The target is methylated-DNA--protein-cysteine methyltransferase.

Target sequence: MTSAQDRDAGSTTSLSMPTPVGSITVTGNGRAIIRVAWRETAEAMECAPADPALADPLLAEAVRQLRAYFDGELTSFDLPIALPDVSDSARAVLTALHRDVPFGSTVTYGQLATMSGTTVPARSVGTIMGINPVPLLIPCHRVVAGDGLGGYSGGPAGEGLTTKRRLLEFEGALPPTLF

Starting minibinder sequence: SPLLERMLSKFKEPAKKFFASLLKRFEKGEITEDQFVRKFADFLIENDELIEDDSDKFEHKFFAVLVLFLYPLQLRLAAAASGISPSALSSSSQ

Modelled complex:
């Protein structure tokens, strides 16, 4: 995670790609990935280059790794990520999730709260997961409730929990439905 | 959105008032969807006693619903400002 440079949001570019869980847009600031979204912002729409693969090598690499992930060829992303404009508590929780919850694993909201080394309660971890700027890369789909999947802000409209289930089944963290 | 209204009923009055103030600013184009979501999230993290539901998953589900509520409004505001049809804007994100 980059430090003081995280707050420079002056120049950004975006690249969209299809995935098995819907089309996503990846946004970078030239030094790090700062956003992954199923729904584009007005800002991202204004900044799209004519040939995104040639315009930003960082975004091209992010797209390559995301394809490899969905093809089953990559289980850990090696990309610079910046979290501009998130609170210190949110940054700590998201950093712990990124560092300590690998492909094929899940944790509960309460477990992640403890792992973060902060005093935020489990319900605040839920808020932080809901506002995660870079889903997939920081794997908020791996954070579950004690009694079920919990929530998920990603995925195509109306397909949040379906997307979360598909990602967990794909990763081997949730058994596929039988019968 | 009836689901959003039902979930908002789980918040105490100070949180509901702050939410309403953010919605007014959003509708005026003074803040974006991302700014709204982040500001409300920061408020809840610092005021965790203002939610009456003690379920670990409630806030994650709430923000999922909130994002789905705000996105079509964001597109309509962008189209109105530029004179572009909302359907033309939304087709690029599907």
């Amino acid at each position: 995670m980059t430090s003081a440079q995280d707050r420079d949001a002056g120049s950004t570019t975006s690249l969209s790609m299809p995935t098995p869980v819907g089309s996503i847009t990846v946004t970078g600031n030239g030094r790090a990935i700062i956003r992954v979204a199923w729904r584009e912002t007005a800002e991202a729409m204004e900044c799209a280059p004519a040939d995104p693969a040639l315009a930003d090598p960082l975004l091209a690499e992010a797209v390559r790794q995301l394809r490899a992930y969905f093809d089953g060829e990559l289980t850990s992303f090696d990309l610079p990520i910046a979290l501009p404009d998130v609170s210190d508590s949110a940054r700590a929780v998201l950093t712990a999730l990124h560092r300590d919850v690998p492909f094929g694993s899940t944790v509960t909201y309460g477990q992640l709260a403890t792992m973060s080394g902060t005093t935020v309660p489990a319900r605040s971890v839920g808020t932080i997961m809901g506002i995660n700027p870079v889903p997939l890369l920081i794997p908020c789909h791996r954070v579950v409730a004690g009694d079920g999947l919990g929530g998920y802000s990603g995925g195509p409209a109306g397909e949040g929990l379906t997307t979360k289930r598909r990602l967990l089944e794909f990763e081997g963290a949730l058994p596929p439905t039988l019968f | 959105s009836p689901l959003l209204e039902r979930m908002l009923s789980k918040f105490k009055e100070p949180a509901k008032k702050f939410f309403a103030s953010l919605l007014k600013r959003f509708e005026k184009g003074e803040i974006t969807e991302d700014q709204f979501v982040r500001k409300f999230a920061d408020f809840l993290i610092e005021n965790d006693e203002l939610i009456e539901d003690d379920s670990d998953k409630f806030e994650h589900k709430f923000f999922a619903v909130l994002v789905l509520f705000l996105y079509p409004l964001q597109l309509r505001l962008a189209a109105a400002a530029s004179g572009i049809s909302p359907s033309a804007l939304s087709s690029s994100s599907q």

All structures and outcomes here are computed predictions, and none has been confirmed by experiment.

## Mutant 1: H60E

Consider H60E, in binder helix 4. Relative to the starting design, predicted affinity is lowered. H60 lies against target Y109, G126, M129, G151 and Y152, hydrogen bonding to Y109 and the G151 backbone. Glutamate keeps the bond to Y109 but gives up the packing against it and the bond to G151, which may explain the drop.

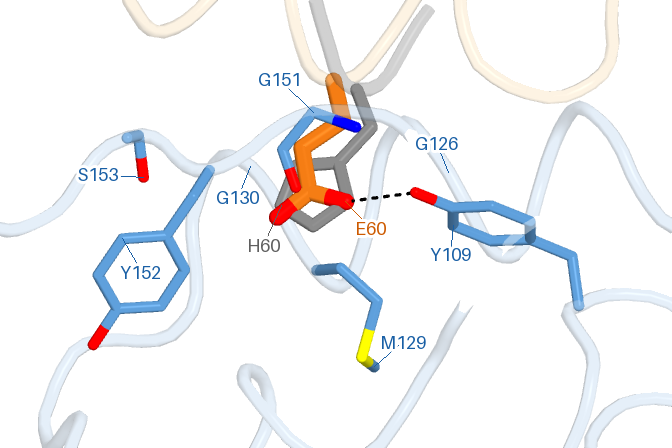
H60E near target Y109, M129 and G151, with the old side chain gray, the new one orange and target residues blue. Each close-up shows one of several predicted models, with close polar atoms joined by dashes; the text counts only contacts that most of the models share.

## Mutant 2: F63V

The change is F63V, in helix 4, and the computed verdict is strongly destabilizing for binding. Phenylalanine spans target T127, G130 and I131, whereas valine reaches only G130. Binder V37, K61 and L68 lose contacts too, suggesting that the large ring helps seat the surrounding interface.

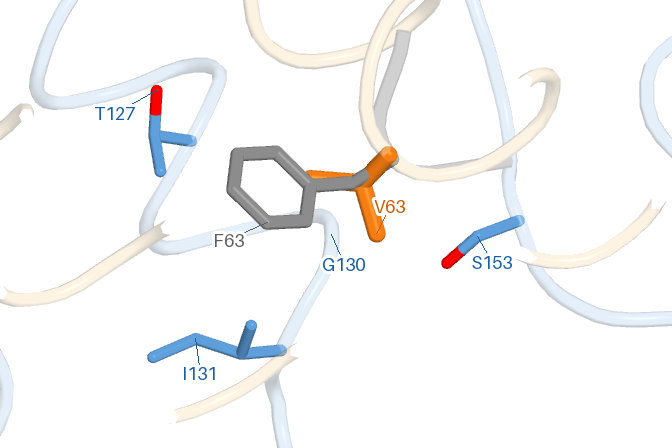
F63V beside target T127, G130 and I131.

## Mutant 3: S55L

S55L, in the loop before helix 4, seems to diminish predicted affinity greatly. Serine only grazes target R123, while leucine rests against it, and binder K61 and Y71 gain contacts as well. These gains do not explain the loss.

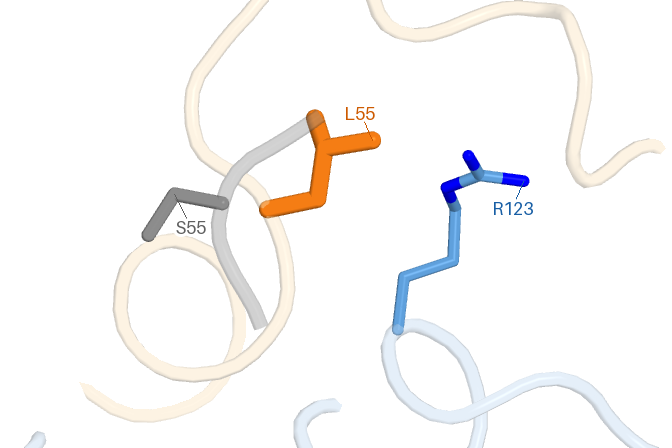
S55L next to target R123.

## Mutant 4: H60W

According to the prediction, the H60W mutant binds far worse than the starting design. Tryptophan keeps the hydrogen bond to target Y109 and reaches C140 and S153, but loses the bond to the G151 backbone. The salt bridges from binder D48 to target R123 and from binder K57 to target D147 also disappear. The larger ring probably fits only by shifting its neighbors.

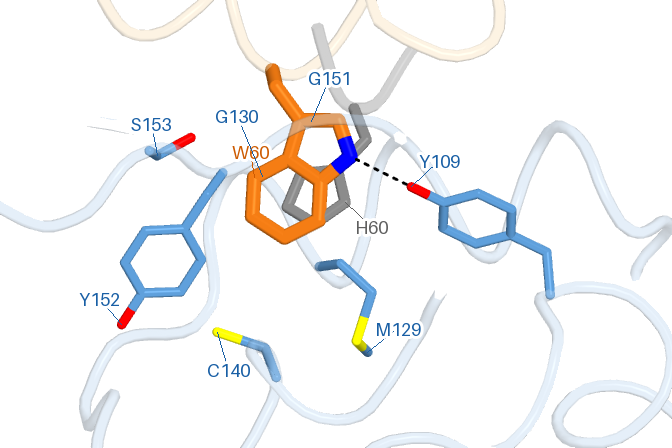
H60W among target Y109, C140, G151 and S153.

## Mutant 5: D48S

Within the binder loop after helix 3, D48S does not appreciably alter predicted affinity. Serine gives up the salt bridge to target R123 and the contact with P121, but still meets R123 through packing and a backbone hydrogen bond. Binder I51 adds its own backbone bond to that arginine, perhaps compensating. The starting design remains the best so far.

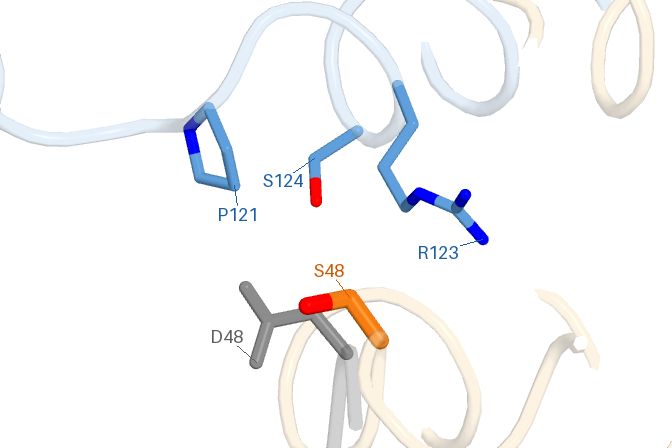
D48S near target P121, R123 and S124.

## Mutant 6: L68D

Consider L68D, in helix 4. Relative to the best design so far, predicted affinity is raised. Leucine touches target A157, whereas aspartate forms a salt bridge with target R39 and a hydrogen bond to the G158 backbone. A carboxylate plausibly suits these loops because they offer both a positive charge and a backbone partner. L68D is carried forward.

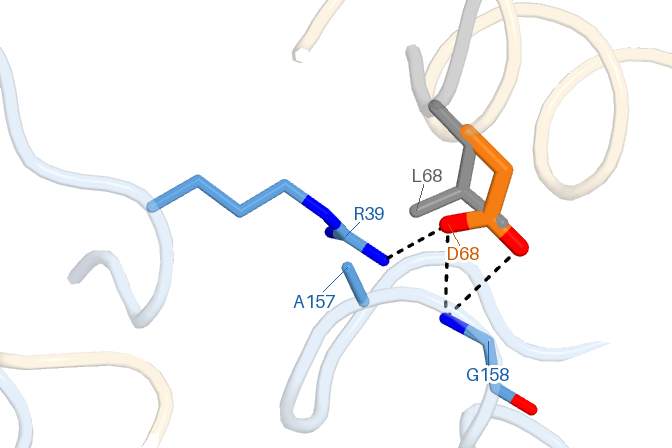
L68D with target R39, A157 and G158.

## Mutant 7: V67G

For V67G, in helix 4, the computed verdict is neutral for binding. Valine only brushes target R39 and S153, and glycine stays marginally in touch with R39. There is apparently little to lose here, and V67 stays.

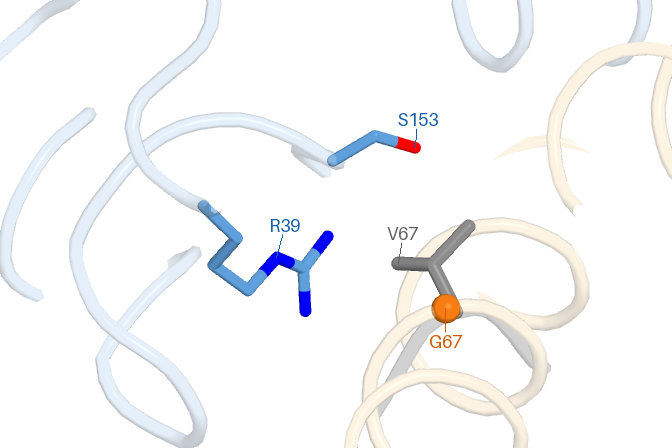
V67G near target R39 and S153.

## Mutant 8: I45L

I45L, in helix 3, seems to leave predicted affinity intact. Both isomers cover target T127 and I128, and leucine also reaches S124, while binder D48 loses its backbone hydrogen bond to target R123. Either aliphatic shape appears to serve, and I45 is retained.

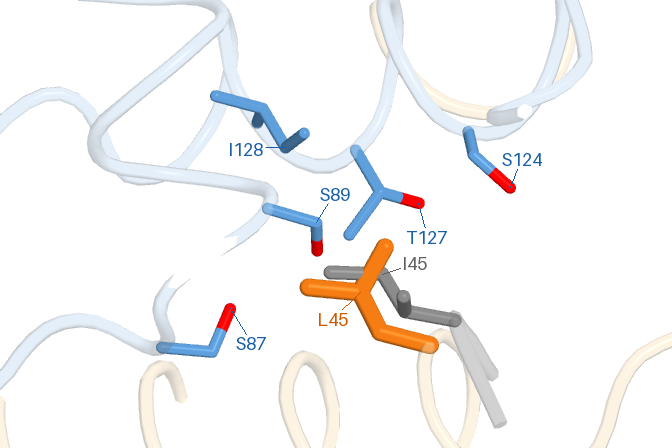
I45L against target S124, T127 and I128.

## Mutant 9: Y71I

According to the prediction, the Y71I mutant binds worse than the best design so far. Both side chains reach from helix 4 to target R39, and binder R38 gains packing against target D85, so the contacts give no clear cause. A flat ring may simply match arginine's planar group better than a branched chain does.

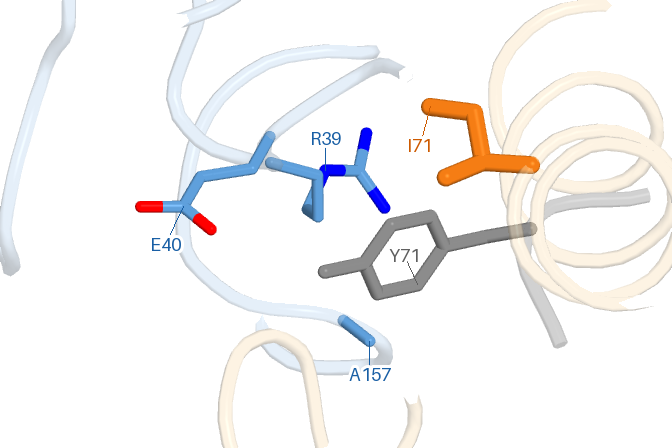
Y71I beside target R39, E40 and A157.

## Mutant 10: R38Q

Within binder helix 3, R38Q makes no real difference to modelled affinity. Arginine's salt bridge with target D85 gives way to a contact between glutamine and target V86. The charge pair appears dispensable, though the substitution is not adopted.

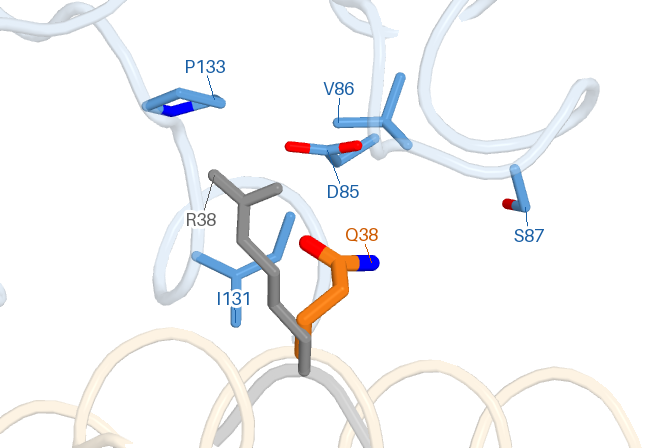
R38Q near target D85 and V86.

## Mutant 11: D34E

Consider D34E, also in helix 3. Predicted affinity is neither raised nor lowered. Both acids form a salt bridge with target R35, whose flexible side chain presumably accommodates the extra length. D34 stays.

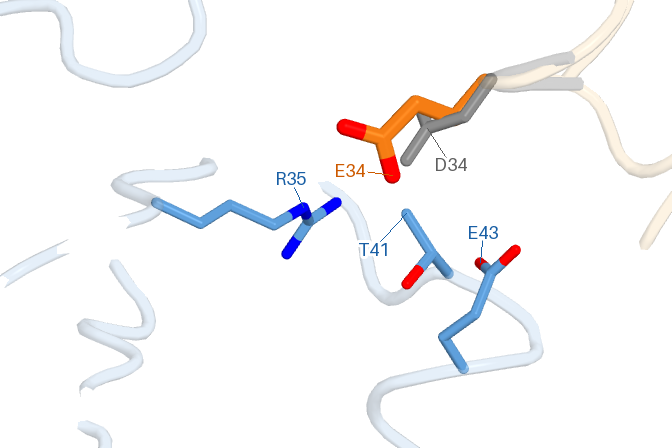
D34E with target R35, T41 and E43.

## Mutant 12: H60W with D68

The change is again H60W, now on the design carrying L68D, and the computed verdict is destabilizing for binding. Tryptophan reaches target C140 and V143 and hydrogen bonds to S153, but histidine's bonds to target Y109 and G151 are gone. Nearby, binder E59 trades its hydrogen bond to target T127 for a salt bridge with R123. Touching more of the target apparently fails to repay the disturbed hydrogen bonding.

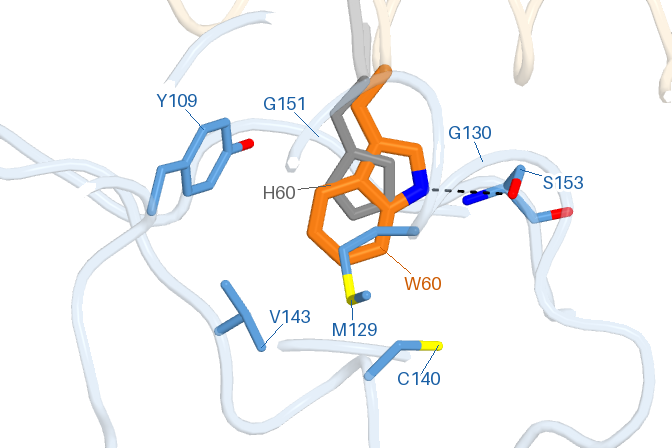
H60W among target Y109, C140, V143 and S153.

## Mutant 13: H60E with D68

On the design carrying L68D, H60E seems to leave predicted affinity intact. Glutamate again lacks the bond to target G151, but this time it keeps both the packing and the hydrogen bond with Y109 and adds a salt bridge to target K164. That may be why a substitution that hurts the starting design is tolerated here. H60 is retained.

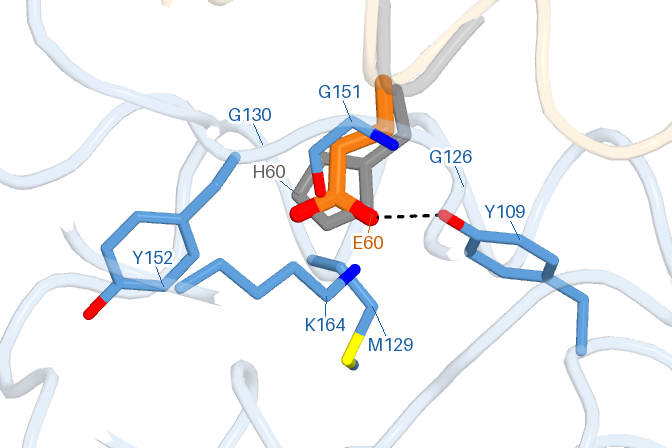
H60E near target Y109, G151 and K164.

## Mutant 14: E59P

According to the prediction, the E59P mutant binds better than the best design so far. Proline stays against target R123 and T127, though it cannot make glutamate's hydrogen bond to T127. Binder R38, I51 and K57 gain packing with target D85, R123 and Y109, respectively. Position 59 lies in the first turn of helix 4, where proline is often tolerated, and its rigidity may steady the helix and the preceding loop. E59P is carried forward with L68D.

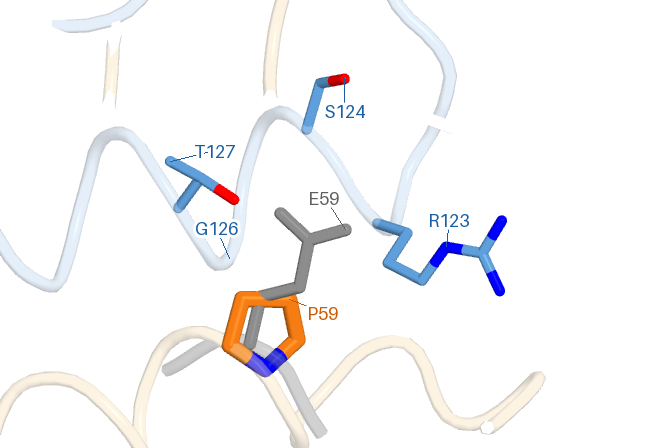
E59P against target R123 and T127.

## Mutant 15: R38E

Within the binder, the charge reversal R38E leaves predicted affinity essentially unaltered. Arginine's salt bridge and hydrogen bond to target D85 vanish, and glutamate puts a negative charge beside that acid. As with R38Q, the tolerance suggests that this pairing contributes little. R38 stays.

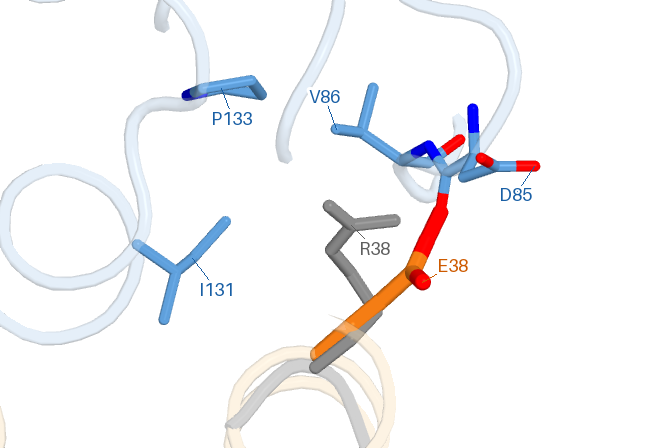
R38E beside target D85 and V86.

## Mutant 16: F63S

Consider F63S. Relative to the best design so far, predicted affinity is sharply lowered. Serine touches target G130 and hydrogen bonds to its backbone, but no longer covers T127 or I131. Binder V37 also parts from target I131, just as with F63V. A polar bond seems a poor replacement for the ring's broad nonpolar surface.

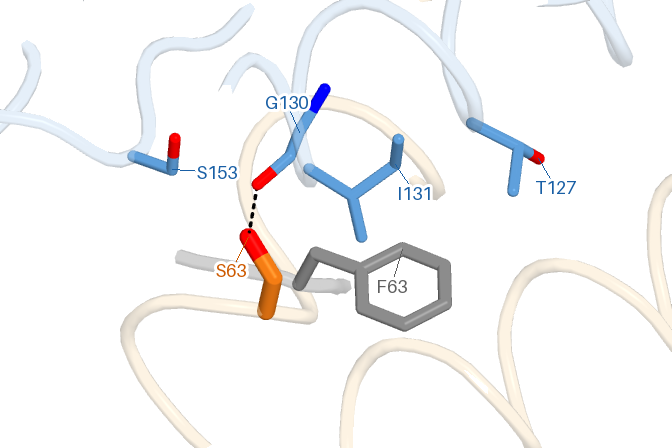
F63S near target T127, G130 and I131.

## Mutant 17: V67W

For V67W, the computed verdict is neutral for binding. Valine contacts target R39 in the current design, and tryptophan does likewise while adding a hydrogen bond to the target G130 backbone. Binder H60 loses its contact with G130, and binder A64 swaps packing against target S153 for a backbone hydrogen bond. With glycine also tolerated, size seems to matter little here, and V67 is kept.

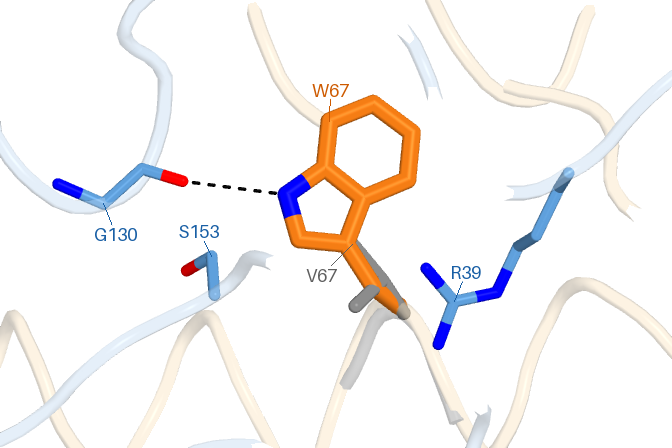
V67W with target R39, G130 and S153.

## What this target wants from a binder

The best design overall carries E59P and L68D and is predicted to bind far better than the starting design, with a confidently modelled interface.

Final sequence: SPLLERMLSKFKEPAKKFFASLLKRFEKGEITEDQFVRKFADFLIENDELIEDDSDKFPHKFFAVLVDFLYPLQLRLAAAASGISPSALSSSSQ

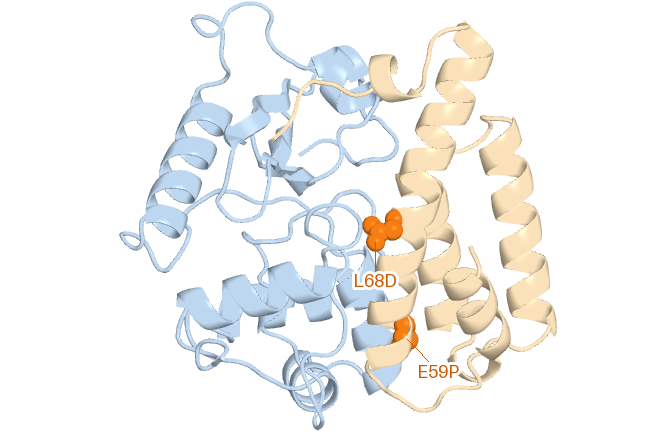
The final complex, with the target pale blue, the binder pale orange and the E59P and L68D side chains as orange spheres.

The predictions favor a binder whose helix 4 lies against the target helix around T127 to I131 and the loop around G151. Binder position 63 calls for a large nonpolar side chain such as phenylalanine, covering a patch shared with binder V37, A41 and I45. Position 60 favors histidine, which hydrogen bonds to both target Y109 and the G151 backbone, while glutamate matches it only in the design carrying D68. Proline is preferred to glutamate at 59, and tyrosine to isoleucine at 71. Position 68 favors aspartate, whose hydrogen bond to target G158 persists in the final model although its salt bridge with R39 does not.

Binder positions 34, 38, 45, 48 and 67 accept the substitutions tried without a clear predicted gain or loss. The predictions argue against small side chains at 63, tryptophan at 60 and leucine in place of the loop serine at 55, even where these create new contacts.